Shaping a nanobody against the sulfur reduction protein DsrE

The site on bacterial DsrE poses a problem of mixed chemistry. Leucines, valines, a proline and aromatic rings offer oily surface, while the polar and charged groups among them need either water or a new partner. A binder has to cover the first kind without stranding the second.

Target sequence: MSNTFCVTITHCKTDGDKATLGFVVANAAQGSEKQTMVFLSSDGVYCAVPEEMVKINEGGPFAPLKDLVEKFIKAGGKIYVCTPCMKKRGITEADLIEGATPAGGAALVEWLSNGSPSVAY

Starting nanobody sequence: QVQLVETGGGSVQAGDSLTLSCAASERISSFLILGWYRQVPGKEREPVAALEVHGDFKNYADSVEGRFTISRDNAKNTMYLRMSSLKPEDTAVYYCAALRLLPSGGYYLYWGQGTQVTVSS

Predicted structure:
């Protein structure tokens, strides 16, 4: 079995708690030496937009979302952002944090088809 | 069922140091986040410090940054709060907390019973 992990996140502005917890879990997986991918879709695409991610600070015990996203990227975590979800919201690739990649559902399906466990937020 | 027990509280003078301990009834490496909170009578319980277990990432309230340090010892099943340069404003009941991820993707936050810290001028 692959040593991979996936976290899907569908909230940011709509539920900062879920956005935050999703990245806490992603960092825990990456810190446990699993190759981890976060797939951002629906409202979750805003987690990769610096202007929006900085607004999410749920407070203790959680670090601010910006810190969690940056740490995840620095640790080699992968972030894919749903392209149709971006288009619907007027988000372009230039609006994304460096390290986040626009992607379609095929990338998610491929990742999971290799046997990766996943959790959804 | 998870029990967290704080020790090390007491009365000290301003400028002193004090280390709080929190023993857990389960392996502390099984939690996602470890934390310390404090409460002054008549006010809301506020976060003081947190540690993301995987990757050992720490964050602190602004009022204690540079003076307090959260740490853990997995072998002793114990987390710590080392408090230095204590001020009368640090007087409070201190609580340890631990966050466990649920299979559903949610979480439980477990609390200790609290230990009093009193700092006299």
């Amino acid at each position: 079995m692959s040593n991979t992990f996936c976290v899907t996140i569908t909230h940011c502005k709509t539920d900062g708690d879920k956005a935050t917890l999703g990245f806490v879990v992603a960092n825990a997986a990456q810190g446990s030496e699993k190759q981890t991918m976060v797939f951002l879709s629906s409202d979750g695409v805003y987690c990769a937009v610096p202007e929006e991610m900085v607004k999410i600070n749920e407070g203790g015990p959680f670090a601010p979302l910006k810190d969690l996203v940056e740490k995840f990227i620095k640790a080699g975590g992968k972030i894919y952002v749903c392209t149709p979800c971006m288009k619907k919201r007027g988000i372009t690739e230039a609006d994304l944090i460096e390290g986040a990649t626009p992607a379609g559902g095929a990338a998610l399906v491929e990742w999971l088809s290799n046997g990766s466990p996943s959790v959804a937020y | 069922q998870v029990q967290l027990v704080e020790t090390g509280g007491g009365s000290v003078q301003a400028g002193d140091s004090l280390t709080l301990s929190c023993a857990a009834s389960e392996r502390i490496s099984s939690f996602l986040i470890l934390g310390w909170y404090r409460q002054v009578p008549g006010k809301e319980r506020e976060p003081v410090a947190a540690l993301e277990v995987h990757g050992d990432f720490k964050n602190y309230a602004d009022s204690v940054e540079g003076r307090f340090t959260i740490s853990r010892d997995n072998a002793k099943n114990t987390m710590y709060l080392r408090m230095s340069s204590l001020k009368p404003e640090d007087t409070a009941v201190y609580y340890c907390a631990a966050l466990r991820l649920l299979p559903s993707g949610g979480y439980y936050l477990y609390w200790g019973q609290g230990t009093q810290v009193t700092v006299s001028s």

All structures and binding effects here are predicted by computation, and none is measured in a laboratory. Residues are numbered sequentially along each chain, without an antibody numbering scheme.

At the start, the nanobody's CDR1 lies against target V24, P61 and F62. CDR2 meets target A28, P61 and K71, CDR3 reaches target L21, V25, F62 and Y121, and the framework touches target G60. Each mutant is made from the working design, the best so far, and compared with it.

Is G105->L expected to raise or lower affinity? It is expected to lower it sharply. G105 in CDR3 makes a backbone hydrogen bond to target Y121, and with leucine there the nanobody cannot be placed reliably. Glycine may supply a backbone turn or a close approach that a side chain obstructs.

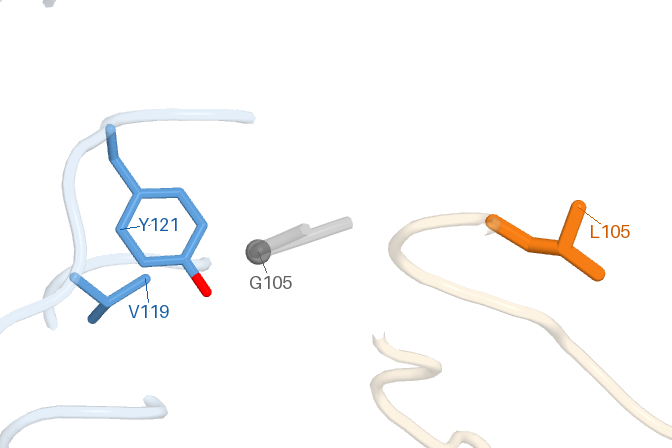
G105->L is laid onto the earlier design's pose near target V119 and Y121, with the old residue gray, the new one orange and the target's residues blue. These views use one predicted model apiece and draw its polar contacts as dashes; the description keeps to bonds found in a majority of the models.

Which is predicted to bind more tightly, the L109->M mutant or the working design? The mutant is. L109 in CDR3 has no lasting contact with the target, whereas methionine grazes target P61, and binder N59 in CDR2 comes to rest against target A63. The flexible, unbranched side chain may help the nanobody settle onto this target loop. M109 is carried forward.

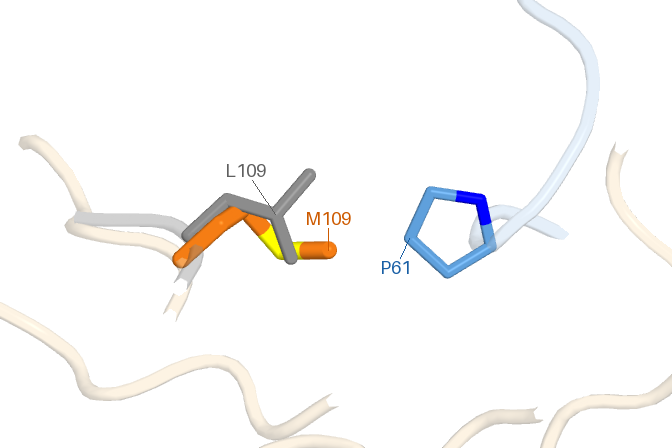
L109->M is shown beside target P61.

Is binding predicted to improve with G105->T? No, it is predicted to be much weaker. Threonine lies against target Y121, but the backbone hydrogen bond that glycine makes is gone. With both an oily and a smaller polar replacement faring badly, the likely requirement is glycine itself.

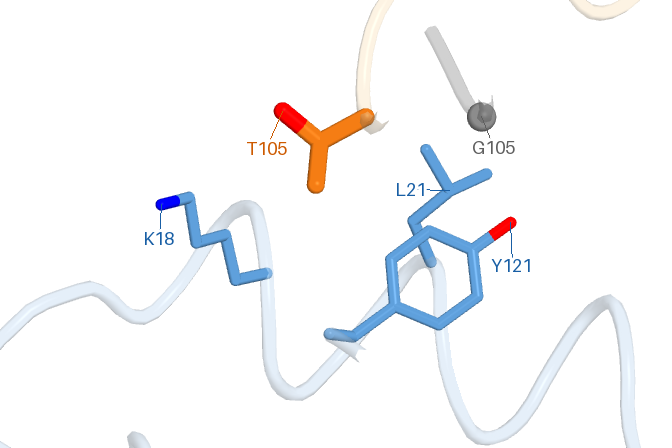
G105->T is shown near target K18, L21 and Y121, with the old binder laid onto the new pose.

Should F57->V enhance or reduce affinity? A large reduction is expected. F57 in CDR2 leans on target K71, and so does valine, so the contacts alone do not explain the loss. Valine may be too short, or branch too near the backbone, to fill the space well.

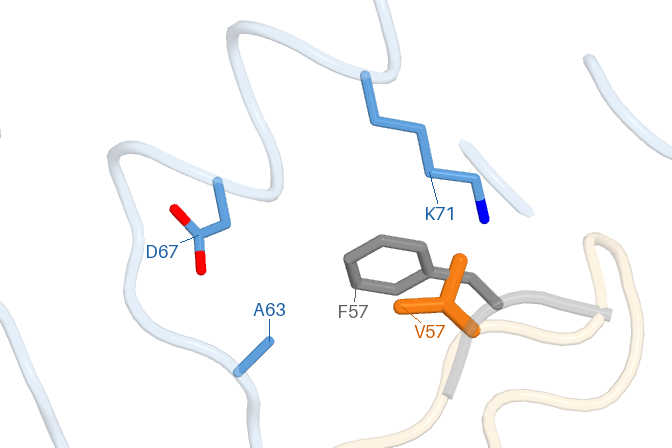
F57->V is shown with target A63, D67 and K71.

Between G55->S + L99->M and the working design, which has the tighter modelled binding? The double mutant does. In CDR2, serine meets target N27, where glycine has no consistent partner. In CDR3, methionine takes over leucine's contact with target F62. A small polar group suits an asparagine neighbour, and methionine suits an aromatic ring, but neither substitution can be credited alone. Both enter the working design.

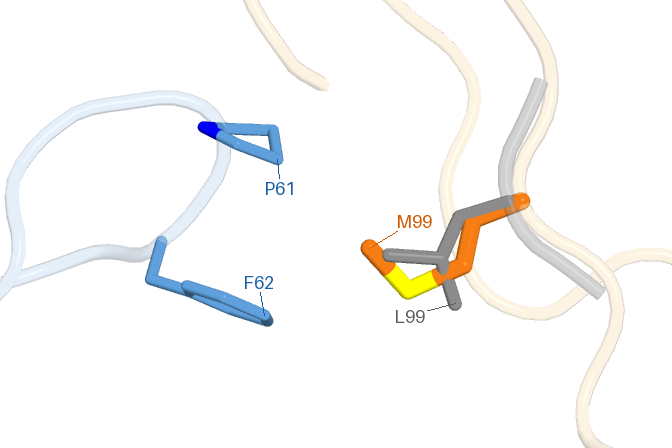
L99->M is shown with target P61 and F62.

Is the nanobody expected to bind better with Y107->R? No, far worse. Y107 in CDR3 covers target L21 and F62, while the arginine mutant has no dependable placement. Trading an aromatic ring for a charge probably leaves these two nonpolar residues poorly matched.

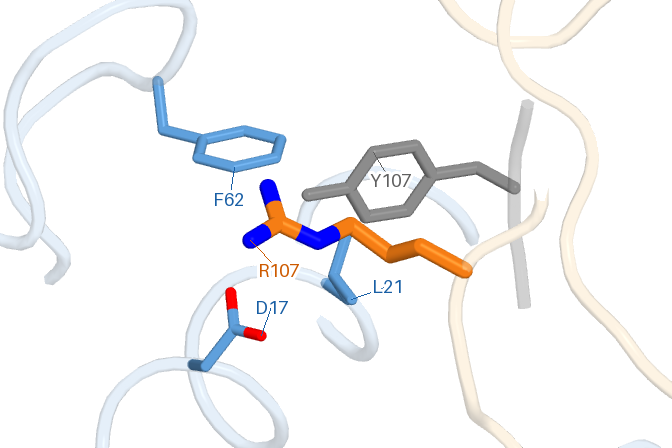
Y107->R is shown with target D17, L21 and F62.

Is I33->T + M99->E expected to strengthen or weaken binding? It is expected to weaken it greatly. I33 in CDR1 sits against target V24 and F62, and binder M99 shares that phenylalanine. The mutant has no well-defined bound arrangement. A hydroxyl and a carboxylate are plausibly costly to bury on this oily patch, although their effects cannot be separated here.

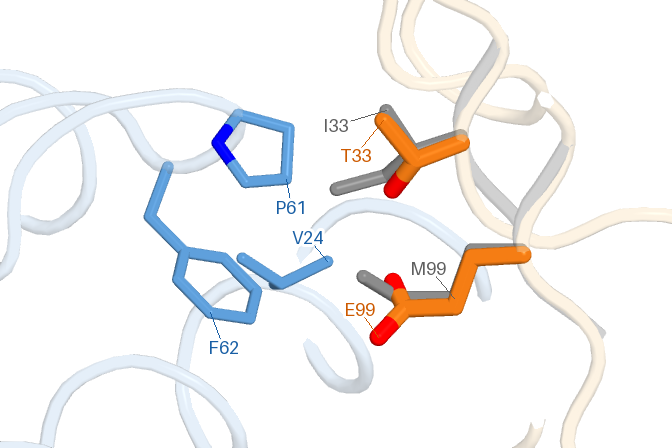
I33->T + M99->E is laid onto the earlier design's pose beside target V24, P61 and F62.

Set L101->Y against the working design: which is predicted to hold the target more tightly? The working design, by a wide margin. L101 in CDR3 rests on target V25, a pairing of two aliphatic side chains. With tyrosine the binding geometry becomes uncertain, perhaps because the rigid ring and its hydroxyl fit poorly there.

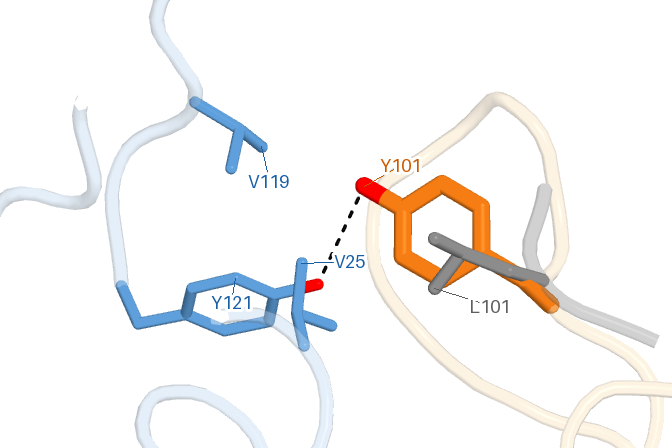
L101->Y is shown with target V25, V119 and Y121.

Does I33->V improve computed binding? No, it makes it much worse. Isoleucine bridges target V24 and F62, and no convincing complex emerges with valine. Since valine is also nonpolar and only one carbon smaller, this position appears to need reach as well as oiliness. Threonine is similarly short, which could contribute to the result of I33->T + M99->E.

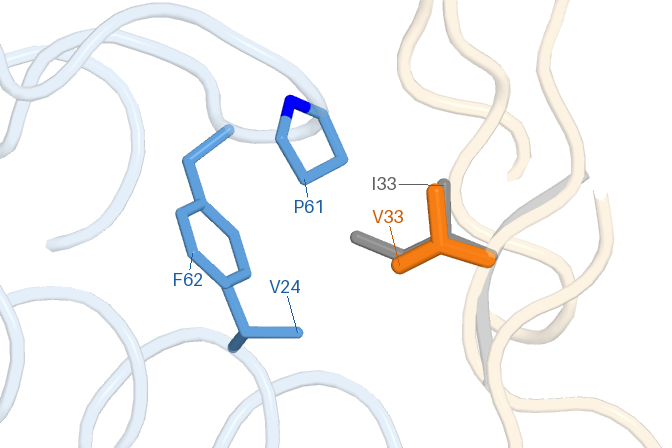
I33->V is shown with target V24, P61 and F62.

Is affinity expected to rise or fall with E52->D + M99->L? It is expected to fall steeply. E52 in CDR2, which forms a salt bridge with target K71 in the starting design, now only brushes target V24, N27, A63 and L68. Binder M99 lies on target F62, and the mutant cannot be positioned with confidence. Leucine at 99 is tolerated in earlier designs, so suspicion falls on the shorter aspartate, which may hold its charge in a less suitable place. That substitution is not tested alone.

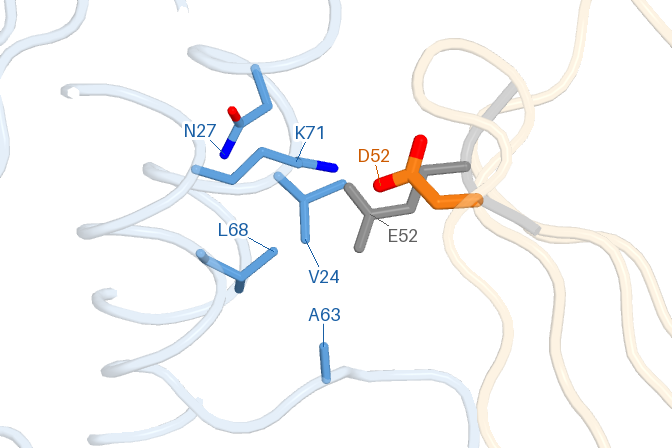
E52->D is shown with target V24, N27, A63, L68 and K71.

Which has the stronger predicted affinity, S55->R or the working design? The working design, by far. Binder S55 fits against target N27, whereas arginine leaves the bound position unresolved. Its long, charged side chain may be too much for a spot that accommodates glycine or serine.

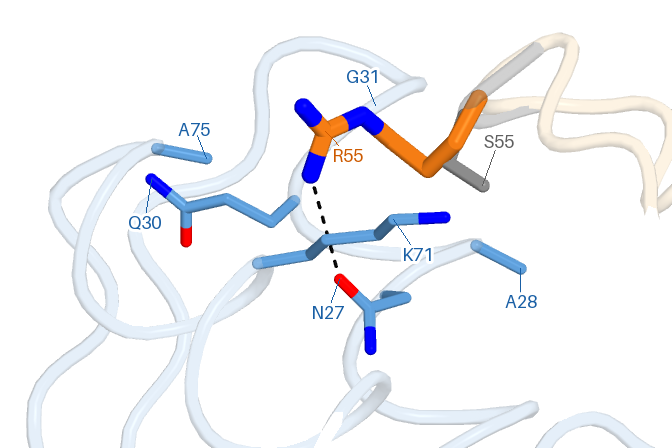
S55->R is shown with target N27, A28, Q30, G31, K71 and A75.

Is the target predicted to be bound better with F57->L? Yes, better. At this stage binder F57 contacts target A63, D67 and K71. Leucine keeps the first two and exchanges K71 for the nonpolar L68, while binder H54 gains a contact with target G31. Longer than valine and less bulky than phenylalanine, leucine may reach the target helix while letting CDR2 sit closer. L57 joins the working design.

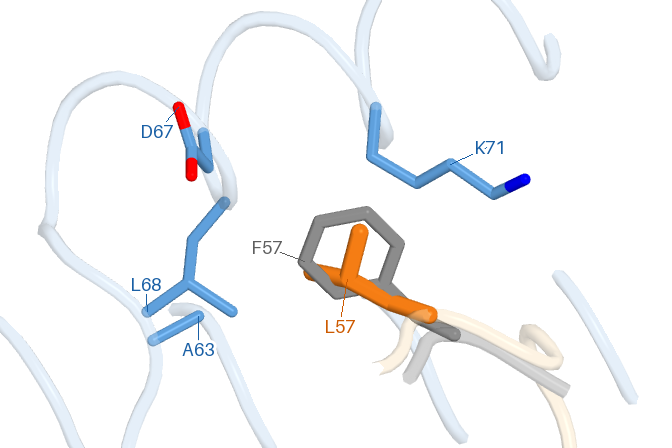
F57->L is shown with target A63, D67, L68 and K71.

With L57 in place, is S55->R expected to enhance or reduce affinity? It is again expected to reduce it greatly. Binder S55 now touches target N27 and K71 and makes a backbone hydrogen bond to the latter. The arginine mutant yields no trustworthy complex. Crowding remains a plausible cause, possibly with repulsion from the lysine.

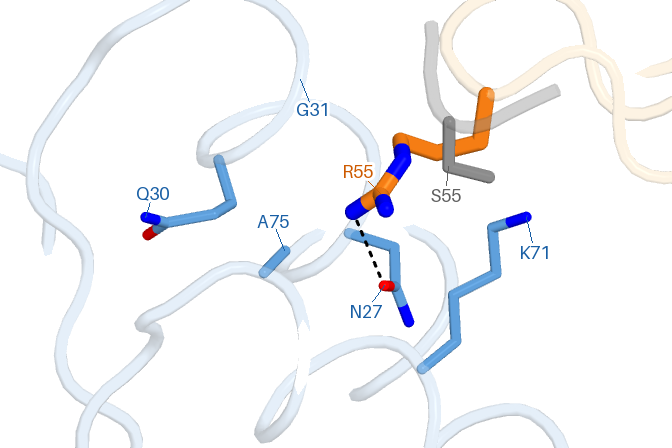
S55->R is shown with target N27, Q30, G31, K71 and A75.

Compare L101->R with the working design: which binds more tightly in the prediction? The working design does, and the gap is large. Leucine gives target V25 a hydrocarbon partner, while with arginine the nanobody finds no clear seat. A valine offers nothing to offset a buried charge, which may explain the loss.

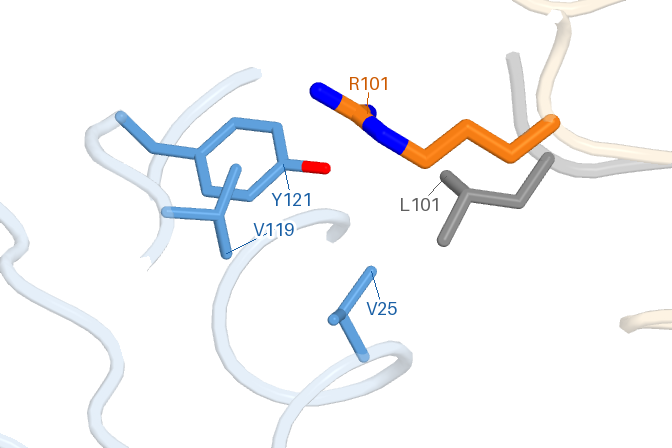
L101->R is laid onto the earlier design's pose near target V25, V119 and Y121.

Does modelled binding get better with A50->I? No, it gets far worse. A50 in CDR2 sets its methyl group against target P61, and the isoleucine mutant has no reliable binding mode. Both side chains are nonpolar, so the likely trouble is size: the proline may leave room for little more than alanine.

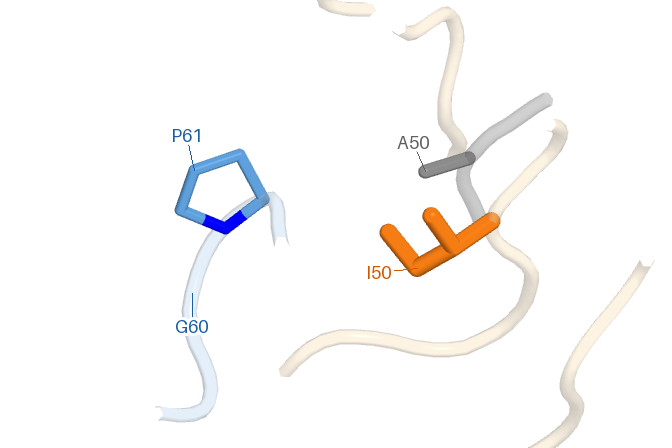
A50->I is shown with target G60 and P61.

Is Y107->I expected to add affinity or take it away? It is expected to take some away. Isoleucine keeps tyrosine's contact with target L21 but loses F62, and the backbone hydrogen bond from binder G105 to target Y121 also disappears. The loss is milder than with arginine, suggesting that nonpolar character does part of the job, while the ring spans both partners and supports the loop.

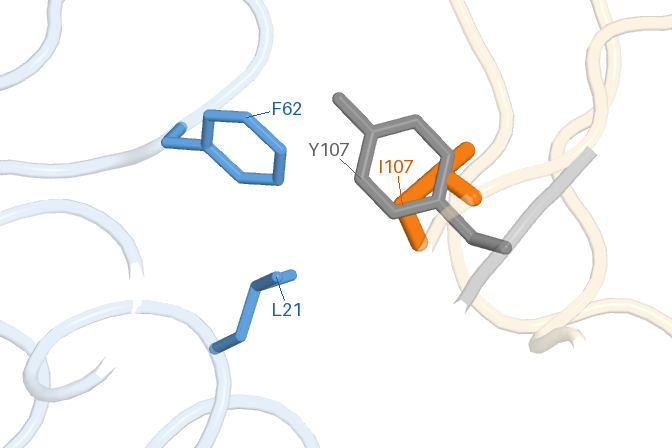
Y107->I is shown with target L21 and F62.

Of L101->F and the working design, which is the tighter predicted binder? The working design is. Phenylalanine meets target V25 just as leucine does, so the contacts give no explanation. It costs less than tyrosine or arginine, which suggests that this position prefers a nonpolar side chain and fits leucine's shape better than a ring.

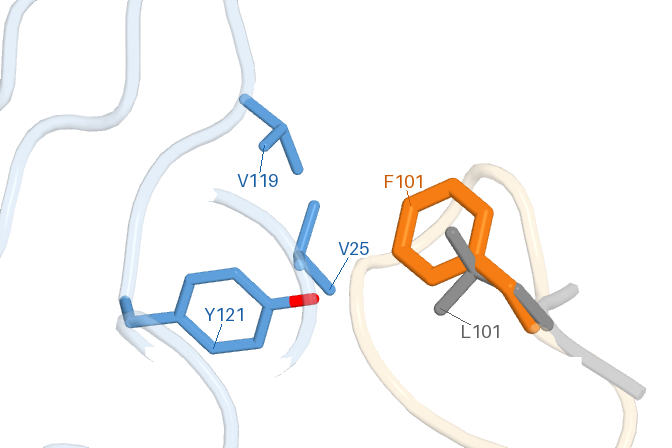
L101->F is shown with target V25, V119 and Y121.

The best design overall carries G55->S + F57->L + L99->M + L109->M. It is predicted to bind far better than the starting nanobody, and its interface is modelled with confidence.

Final nanobody sequence: QVQLVETGGGSVQAGDSLTLSCAASERISSFLILGWYRQVPGKEREPVAALEVHSDLKNYADSVEGRFTISRDNAKNTMYLRMSSLKPEDTAVYYCAAMRLLPSGGYYMYWGQGTQVTVSS

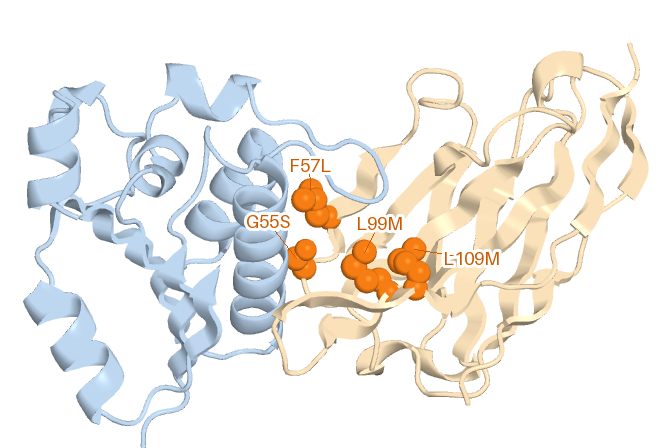
The whole final complex is shown with the target pale blue, the binder pale orange and the side chains that differ from the start as orange spheres.

What does this target want from a binder? The predictions favor closely fitted nonpolar cover for target L21, V24, V25 and F62. On the nanobody, that means the full length of isoleucine at 33, methionine at 99, leucine at 101 and the tyrosine ring at 107. They also favor leucine at 57 against target A63, D67 and L68, and methionine at 109, although its role may be indirect.

Elsewhere the predictions favor small binder residues: alanine at 50 against target P61, serine at 55 beside target N27 and K71, and glycine at 105 for the backbone bond to target Y121. S55 and M99 are supported as a pair, and E52 is best retained on indirect evidence. Binder H54 and N59 add hydrogen bonds to target S32 and the backbone of target P61, respectively. The predictions disfavor charge on the oily patch, bulk at 50, 55 or 105, valine at 33 or 57, and rings at 101.